Design review of a minibinder against a DUF2200 domain-containing protein

The target was a DUF2200 domain-containing protein, or possibly one domain of it: MASASRRGPSGAPAHRPLNRASMDKKPRIFTMSFGSVYPLYVQKAAKKGRTKEEVDEIVAWLTGYSGAQLQRAIDAAVDFETFFAHAPRMNPNAGLITGVVCGVRVEDVADPLMQKIRYLDKLIDELAKGKKMASILRQ

The starting binder had 87 residues: QSEEERERLLAQLALFGLESRVYTLFKNHKQDPEDVEALIRRLRSSPDPEAVLERYIASASPPIRPAAQRAIQGYREHIAELRELLQ

Predicted complex (target, then binder):
């Protein structure tokens, strides 16, 4: 009774593969290299006449990473999960970031790590849309 | 980055955007979390996530269908943007 975990097709799940299904549970973005995506942020800004320095200022405002610390994280190929977990200081005003990016309202994102990723996406989107830095960097 | 690496990155980012749109769709229409997870798993495991979502739309209730169609359109637009950025 206690060890009968397998069931027929008409009921509960028959079983699950331990290794494969477990590896696919969290969002793929969490394990992608931050440094693999960072050039896309810079290029998105650059196509709209905004600078790498402005991108780096946004990252520093949101996460506390200085330019040197940011470059070290990029060079070490840390993933998004590690990048945000090791952020020197997440900005206490990050919660003032609201609005839609990529079809998602950022203030409504439940998962804390996903929300931090979407905060960054939102601020870069605002930069690419021509917002002033003073407006982007919430006070 | 090699061209193969760029295509892999595009696919991963496009899928991330689609998953986010699917979560928004299900939240706004109060769908069962288990159904959300099942759909996300199918999207992640498919070589053609758009086809998976199109089949979902074919069976979706009328209130959900327009939002699901918008999610596909957002995915297509995101792919186009990513291709431009990766050039």
């Amino acid at each position: 009774m206690a060890s009968a975990s397998r069931r027929g097709p008409s009921g509960a799940p028959a079983h699950r593969p331990l290794n494969r299904a477990s590896m696919d549970k969290k969002p793929r973005i969490f394990t992608m290299s931050f440094g693999s995506v960072y050039p896309l942020y810079v290029q998105k800004a650059a196509k709209k006449g905004r600078t790498k320095e402005e991108v780096d200022e946004i990252v520093a405002w949101l996460t506390g990473y200085s330019g040197a610390q940011l470059q070290r994280a990029i060079d070490a190929a840390v993933d998004f999960e590690t990048f945000f977990a090791h952020a020197p200081r997440m900005n206490p005003n990050a919660g003032l970031i609201t609005g839609v990016v990529c079809g998602v309202r950022v203030e409504d994102v439940a998962d804390p790590l996903m929300q931090k990723i979407r905060y960054l996406d939102k601020l870069i989107d605002e930069l690419a849309k021509g917002k002033k830095m003073a407006s982007i960097l919430r006070q | 980055q090699s061209e193969e690496e760029r295509e892999r990155l595009l696919a991963q980012l496009a899928l991330f955007g689609l998953e986010s749109r699917v979560y928004t769709l299900f939240k706004n229409h109060k769908q069962d979390p288990e159904d959300v997870e099942a759909l996300i798993r199918r999207l992640r495991s498919s070589p053609d996530p758009e086809a998976v979502l199109e089949r979902y739309i074919a069976s979706a209730s009328p209130p959900i269908r327009p939002a699901a169609q918008r999610a596909i359109q957002g995915y297509r637009e995101h792919i186009a943007e990513l291709r431009e950025l990766l050039q």

Every structure here was computed, and every binding outcome was inferred from those models rather than measured.

The starting binder served as the reference for the first mutant, which had arginine in place of Leu86, a helix 4 residue resting against target Leu40. Predicted binding was greatly reduced. No reliable bound arrangement emerged, possibly because a charged side chain was a poor partner for the target's leucine.

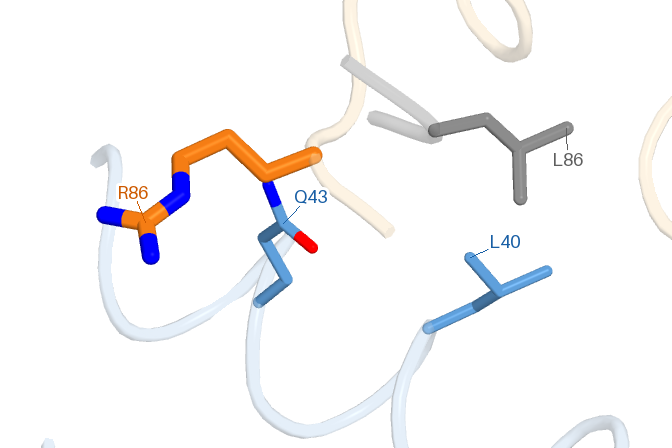
Arginine in place of Leu86, overlaid on the reference pose near target Leu40 and Gln43, with the old side chain gray, the new one orange and target residues blue. Throughout, dashed lines are the polar contacts of just the one model drawn; some don't hold up in repeat predictions, and the text doesn't count them.

The next mutant had methionine in place of both Gln1 and Arg44, and phenylalanine in place of Leu86. Gln1 had no steady partner, Arg44 in helix 2 hydrogen-bonded to the backbone of target Asp24, and Leu86 met target Leu40. The combination sharply reduced predicted binding. The binder could not be placed with confidence, and either the loss of arginine's hydrogen bond or the bulkier ring could have been responsible.

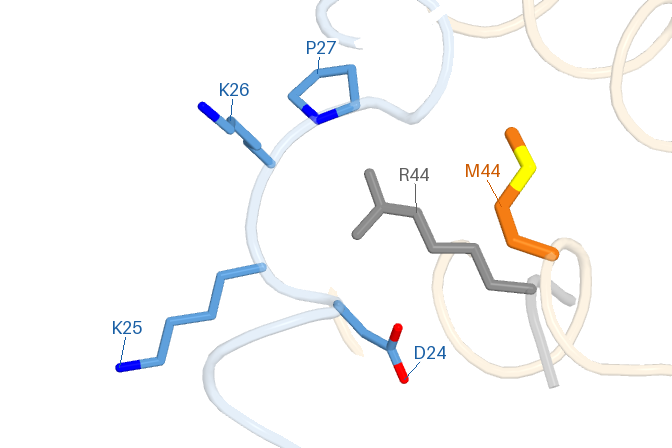
Methionine in place of Arg44, overlaid on the reference pose near target Asp24 through Pro27.

In helix 1, valine was put in place of Ser20, which hydrogen-bonded to target Arg118. Predicted binding improved, and this mutant became the reference. The binder shifted, and Val20 settled against target Val109 and Met114, suggesting that nonpolar packing was worth more here than the hydrogen bond. Binder Phe16 and Glu19 reached target Pro27, and Arg21 reached target Val104, while Leu9 and Leu13 left target Ser36 and Met32, respectively.

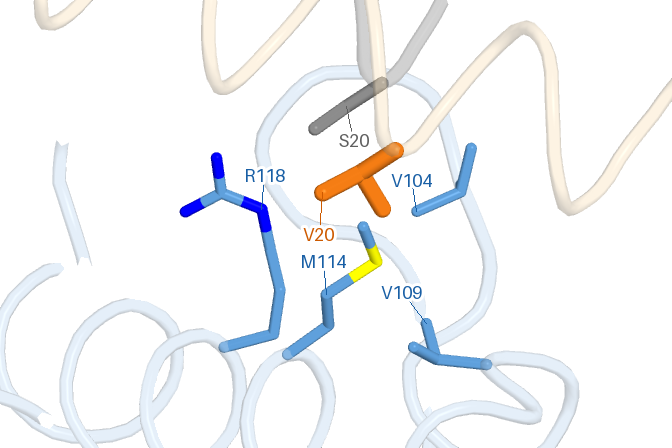
Valine in place of Ser20, with target Val104, Val109, Met114 and Arg118.

Histidine was tried in place of Leu85, which lay against target Gln43, Lys44 and Lys47 and hydrogen-bonded to that glutamine through its own backbone. A large reduction in predicted binding followed, with no dependable model of the complex. Leucine probably fitted the hydrocarbon stems of these long side chains better than a polar ring did.

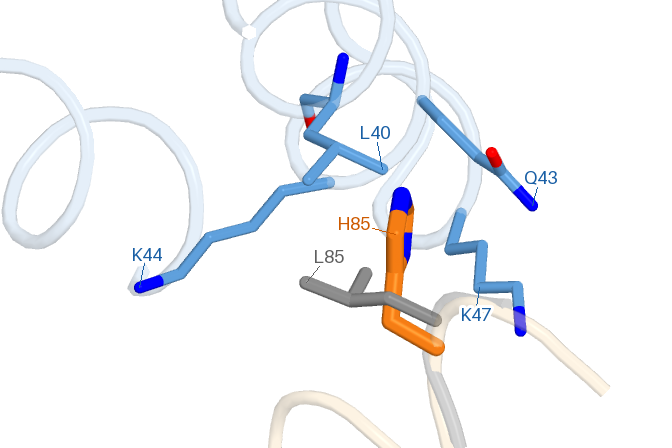
Histidine in place of Leu85, overlaid on the reference pose near target Leu40, Gln43, Lys44 and Lys47.

Another mutant combined glutamate in place of Lys27 with aspartate in place of both Glu37 and Glu84. Lys27 touched target Ala110, Glu37 had no regular contact, and the backbone of Glu84 hydrogen-bonded to target Lys47. Predicted binding was heavily reduced, and the binder's placement became uncertain. A new negative charge near target Asp108 may have been unfavorable, but that edit was not isolated.

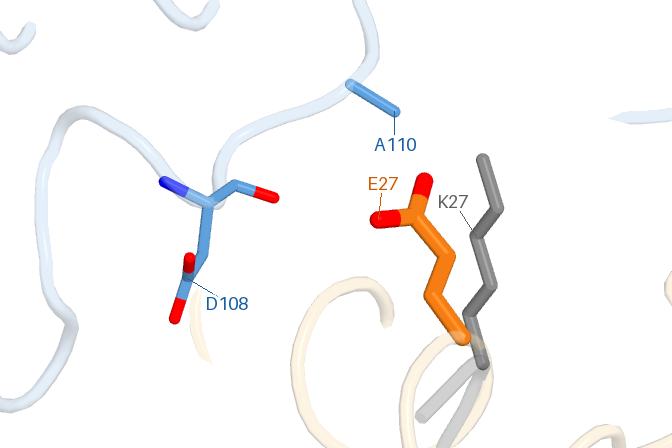
Glutamate in place of Lys27, overlaid on the reference pose near target Asp108 and Ala110.

Phenylalanine in place of Tyr75 removed a hydroxyl from a helix 4 residue with no consistent target contact. This greatly reduced predicted binding and left no trustworthy pose. The contacts did not explain the result.

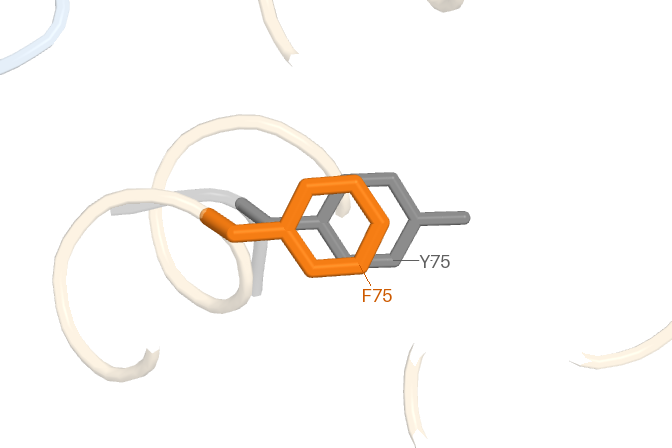
Phenylalanine in place of Tyr75, overlaid on the reference pose, with no target residue close enough to draw.

Arginine in place of Glu37 reversed a charge in helix 2, at a position without a steady target partner. Predicted binding was reduced. The arginine found no partner either, and although binder Val20 gained contact with target Val104, nothing at the interface accounted for the decline.

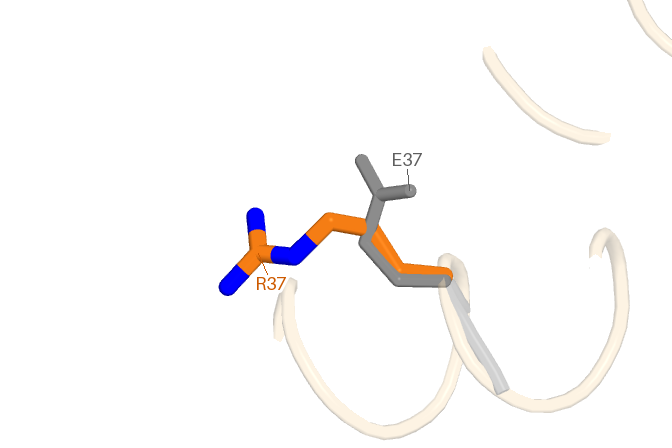
Arginine in place of Glu37, with the reference overlaid on the new pose and no target residue in range.

Serine was then put in place of His78, a helix 4 residue that only grazed target Cys102. Predicted binding was much reduced, and the complex could not be modelled reliably. The ring may have supported the interface or the binder's fold more than its light contact implied.

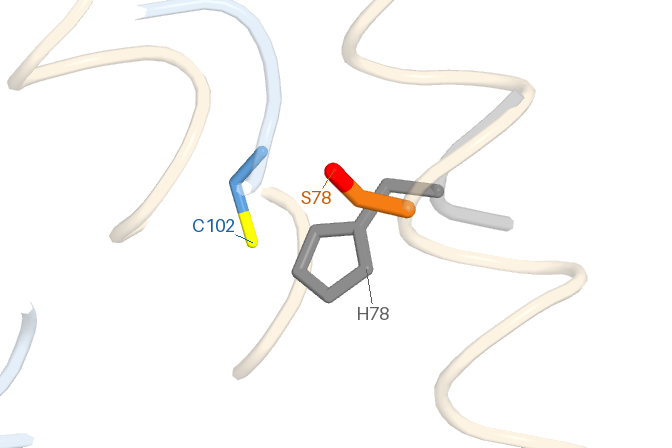
Serine in place of His78, overlaid on the reference pose near target Cys102.

Serine in place of Phe16 came with glutamate in place of Arg44 and aspartate in place of Glu81. Phe16 nestled among target Pro27, Ile29, Met114, Ile117 and Arg118. Arg44 hydrogen-bonded to the target backbone at Asp24, Lys25 and Lys26 and leaned on target Lys26 and Pro27, while Glu81 brushed target Lys44. Together the edits strongly reduced predicted binding, leaving no credible pose. Removing a well-packed aromatic ring was a plausible cause, though any of the edits could have contributed.

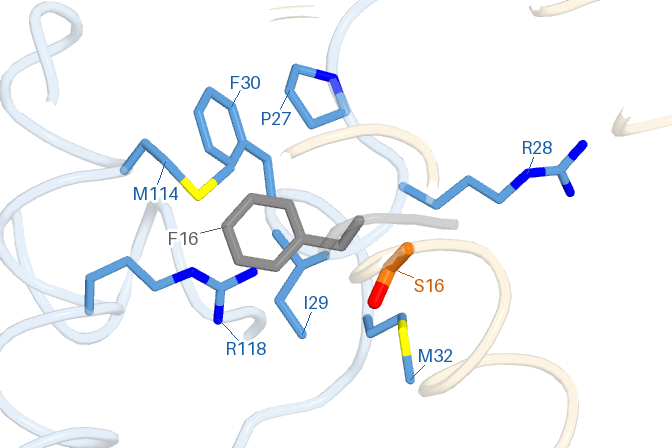
Serine in place of Phe16, with target residues including Pro27, Ile29, Met114 and Arg118.

The following mutant had tyrosine in place of Lys27, glutamate in place of Asn28 and histidine in place of Arg44. Lys27 met target Ala110, Asn28 skimmed target Asp108, and Arg44 held the target backbone from Asp24 to Lys26. Predicted binding was greatly reduced, with no well-defined docking. Histidine may have been too short to replace arginine, or target Asp108 may have repelled the new glutamate.

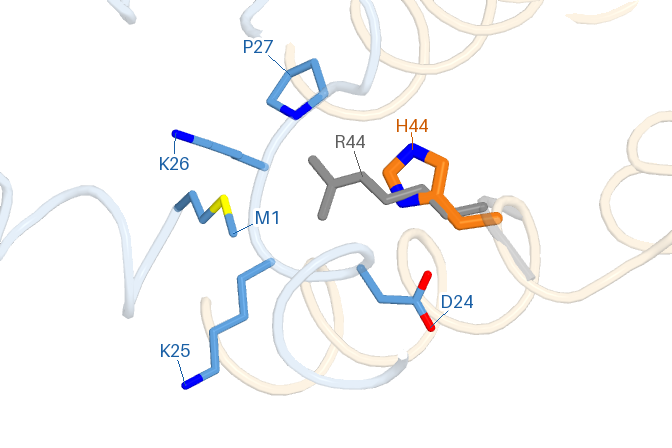
Histidine in place of Arg44, overlaid on the reference pose near target Asp24 through Pro27.

Glutamate in place of Arg44 was also tested alone, changing the side chain that held that same stretch of target backbone. It was enough to reduce predicted binding severely and leave the pose unresolved. Arginine can donate hydrogen bonds to backbone carbonyls and glutamate cannot, which was the likely reason. The earlier loss therefore could not be pinned on serine at binder position 16.

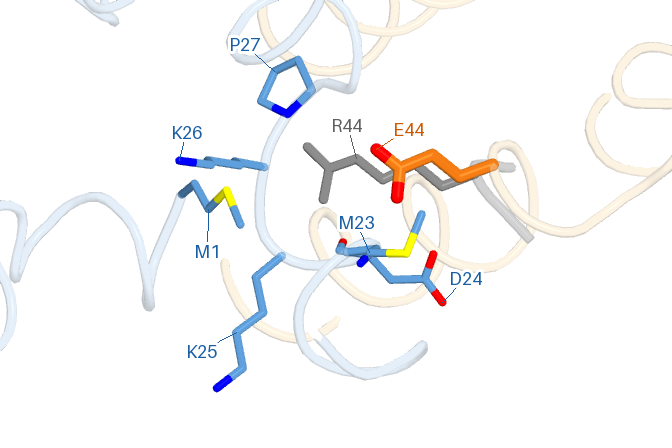
Glutamate in place of Arg44, overlaid on the reference pose near target Met23 through Pro27.

Glutamine in place of Glu81 neutralized a helix 4 side chain in marginal contact with target Lys44. The reduction in predicted binding was large, and no convincing complex formed. Since the two side chains are similar in size, lost attraction to the lysine seemed a reasonable explanation.

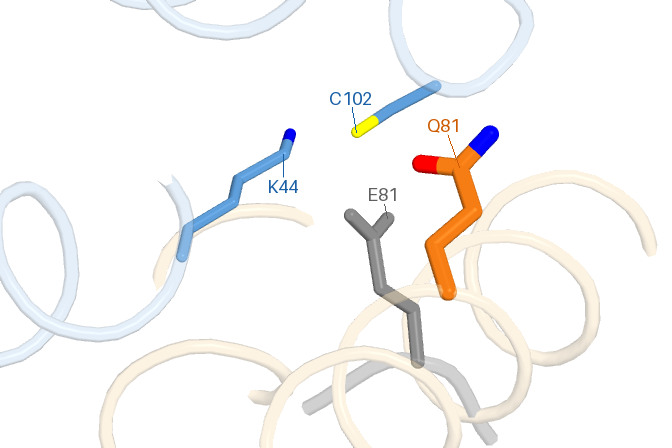
Glutamine in place of Glu81, with target Lys44 and Cys102.

Next came isoleucine in place of Leu9, aspartate in place of Glu81 and glutamine in place of Leu85. Leu9 touched target Leu40, Glu81 just reached target Lys44, and Leu85 lay along target Gln43, Lys44 and Lys47. Predicted binding was sharply reduced, and the binder had no secure position. The edits could not be separated, but the result was consistent with position 85 needing a nonpolar side chain.

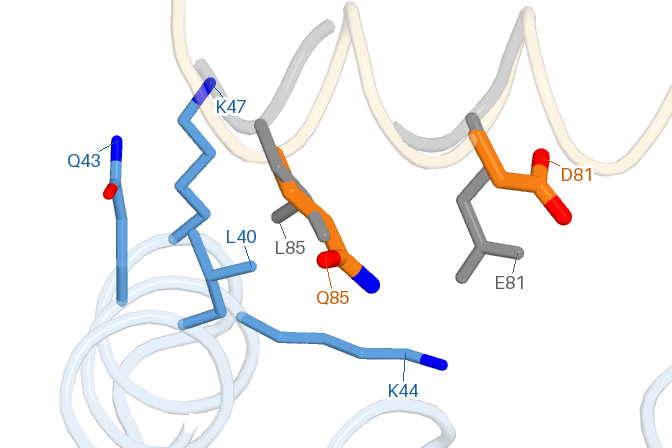
Glutamine in place of Leu85 and aspartate in place of Glu81, overlaid on the reference pose near target Leu40, Gln43, Lys44 and Lys47.

Tyrosine was tried in place of Arg44, the binder's link to target Asp24 through Pro27. Here too predicted binding was greatly reduced, without a reliable pose. An aromatic ring with one hydroxyl apparently could not supply arginine's positive charge and flexible hydrogen bonding.

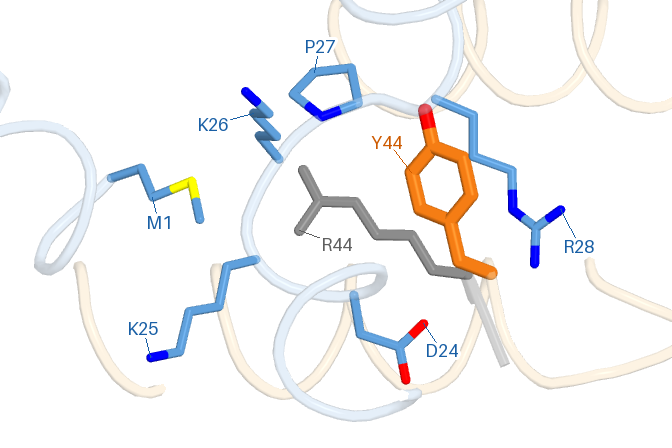
Tyrosine in place of Arg44, overlaid on the reference pose near target Asp24 through Arg28.

Another mutant carried isoleucine in place of Arg21, valine in place of Thr24 and phenylalanine in place of Tyr75. In helix 1, Arg21 hydrogen-bonded to the backbone of target Cys102 and touched target Val104, and Thr24 met target Val104 and Asp108. Tyr75 had no steady contact. Predicted binding was greatly improved, and all three edits joined Val20 in the new reference.

Ile21 lay against target Val104, Val24 added target Val109 to the threonine's partners, and Phe75 met target Cys102. Binder His78 and Glu81 closed in on target Cys102 and Lys44, respectively. Val20 traded target Val109 and Met114 for Val104, and Leu13 lost target Val37. A more continuous nonpolar face probably suited the target loop around Cys102 and Val104. No single edit could take the credit, and because Phe75 alone had been so damaging, its effect may have depended on the other two.

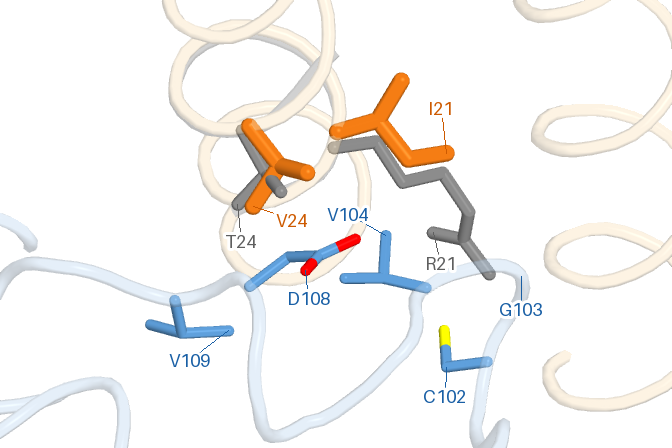
Valine in place of Thr24 and isoleucine in place of Arg21, with target Cys102, Gly103, Val104, Asp108 and Val109.

Valine in place of Gln12 was combined with arginine in place of Lys27 and lysine in place of Ala71. Gln12 rested on target Arg28 and Met32, Lys27 met target Ala110, and Ala71 in helix 4 grazed target Cys102 and Gly103. Predicted binding was essentially unchanged, so the reference was kept. Val12 added target Ile29, Arg27 hydrogen-bonded to the backbone of target Asp108, Lys71 lay against target Gly103, and Leu9 reached target Met32. The added contacts brought no evident net benefit.

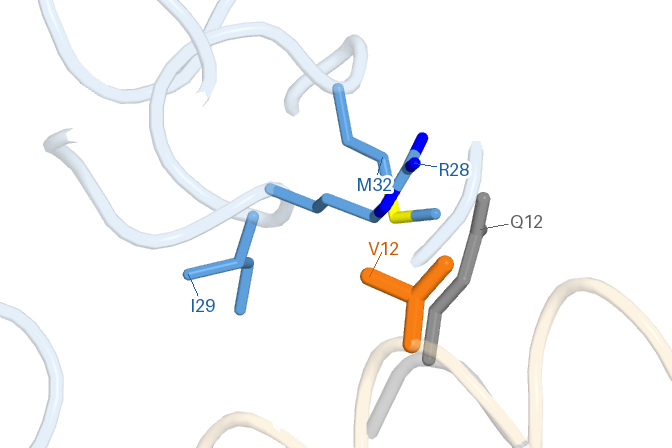
Valine in place of Gln12, with target Arg28, Ile29 and Met32.

Lysine in place of Ala71, at the fringe of target Cys102 and Gly103, was then tested by itself. It left predicted binding about the same and was not carried forward. The lysine again met target Gly103, suggesting that there was room for a longer side chain but little to gain from it.

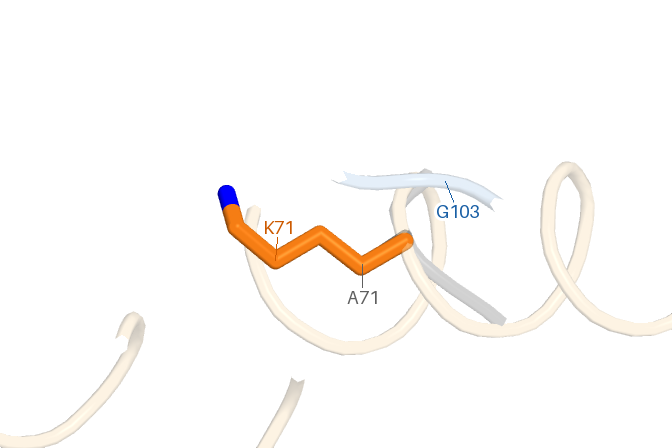
Lysine in place of Ala71, with target Gly103.

A helix 1 mutant had serine in place of Gly17, leucine in place of Glu19 and histidine in place of Asn28. Gly17 lightly touched target Cys102 and Arg118, Glu19 rested on target Pro27, and Asn28 brushed target Asp108. These edits reduced predicted binding. Ser17 hydrogen-bonded to target Arg118 and His28 leaned on target Asp108, but Leu19 only skimmed target Ile29 and Met114. The binder shifted, bringing Leu9 to target Met32 and both Leu13 and Phe16 to target Phe30. Meanwhile Gln12 left target Arg28, Ile21 left target Val104, and Arg44 lost its hydrogen bond to target Asp24. Those losses probably outweighed the gains.

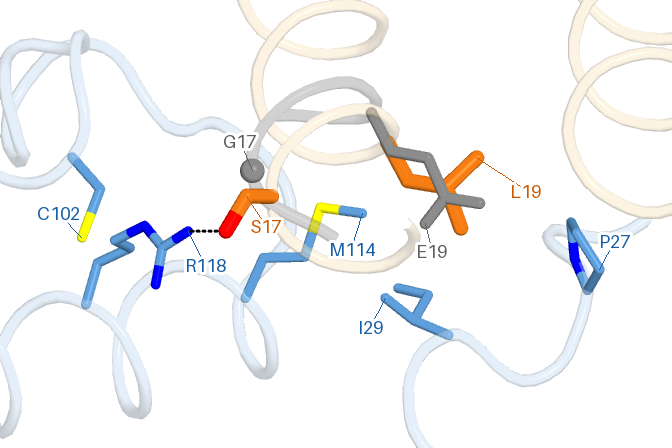
Leucine in place of Glu19 and serine in place of Gly17, with target Pro27, Ile29, Cys102, Met114 and Arg118.

Phenylalanine was put in place of Glu84, which now formed a salt bridge with target Lys47. Predicted binding held roughly level, and the edit was not kept. The ring lay against the same lysine, so packing may have made up for the lost charge pair.

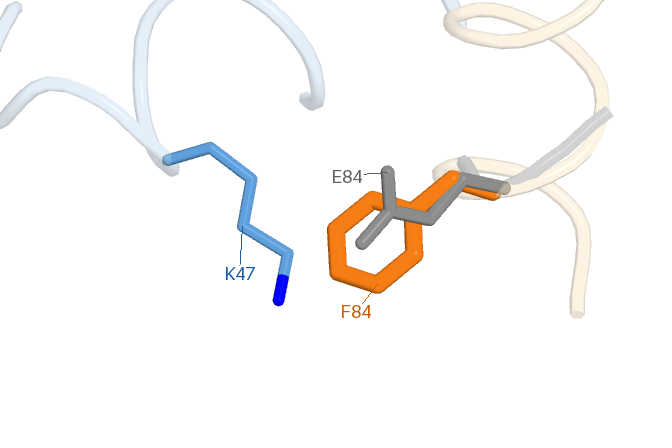
Phenylalanine in place of Glu84, with target Lys47.

The best design overall had valine in place of Ser20, isoleucine in place of Arg21, valine in place of Thr24 and phenylalanine in place of Tyr75. Its interface was modelled with confidence, and its predicted binding was greatly improved over the start.

Its sequence was: QSEEERERLLAQLALFGLEVIVYVLFKNHKQDPEDVEALIRRLRSSPDPEAVLERYIASASPPIRPAAQRAIQGFREHIAELRELLQ

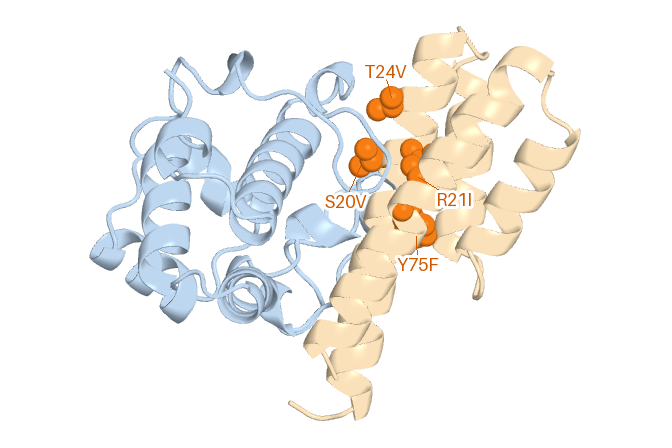
The whole final complex, with the target pale blue, the binder pale orange and side chains that differ from the start as orange spheres.

The predictions favored a nonpolar binder face against target Cys102, Val104 and Val109, built from branched side chains at positions 20, 21 and 24 beside Phe75 and His78. Only Val20 was shown to help alone, so Ile21, Val24 and Phe75 are best kept as a set. The models also favored retaining Arg44 for the target backbone near Asp24, Glu81 for target Lys44 despite the like charge of nearby target Asp125, and leucines at 85 and 86 for the target helix from Leu40 to Lys47. Binder Phe16 filled a largely nonpolar patch around target Ile29 and Met114, although its contribution was never isolated.

Binder positions 71 and 84 tolerated lysine and phenylalanine, respectively. The predictions argued against replacing Arg44, neutralizing Glu81, shrinking His78, reversing the charge of Glu37, putting polar side chains at 85 or 86, or gaining new contacts at the expense of those with target Asp24 and Val104.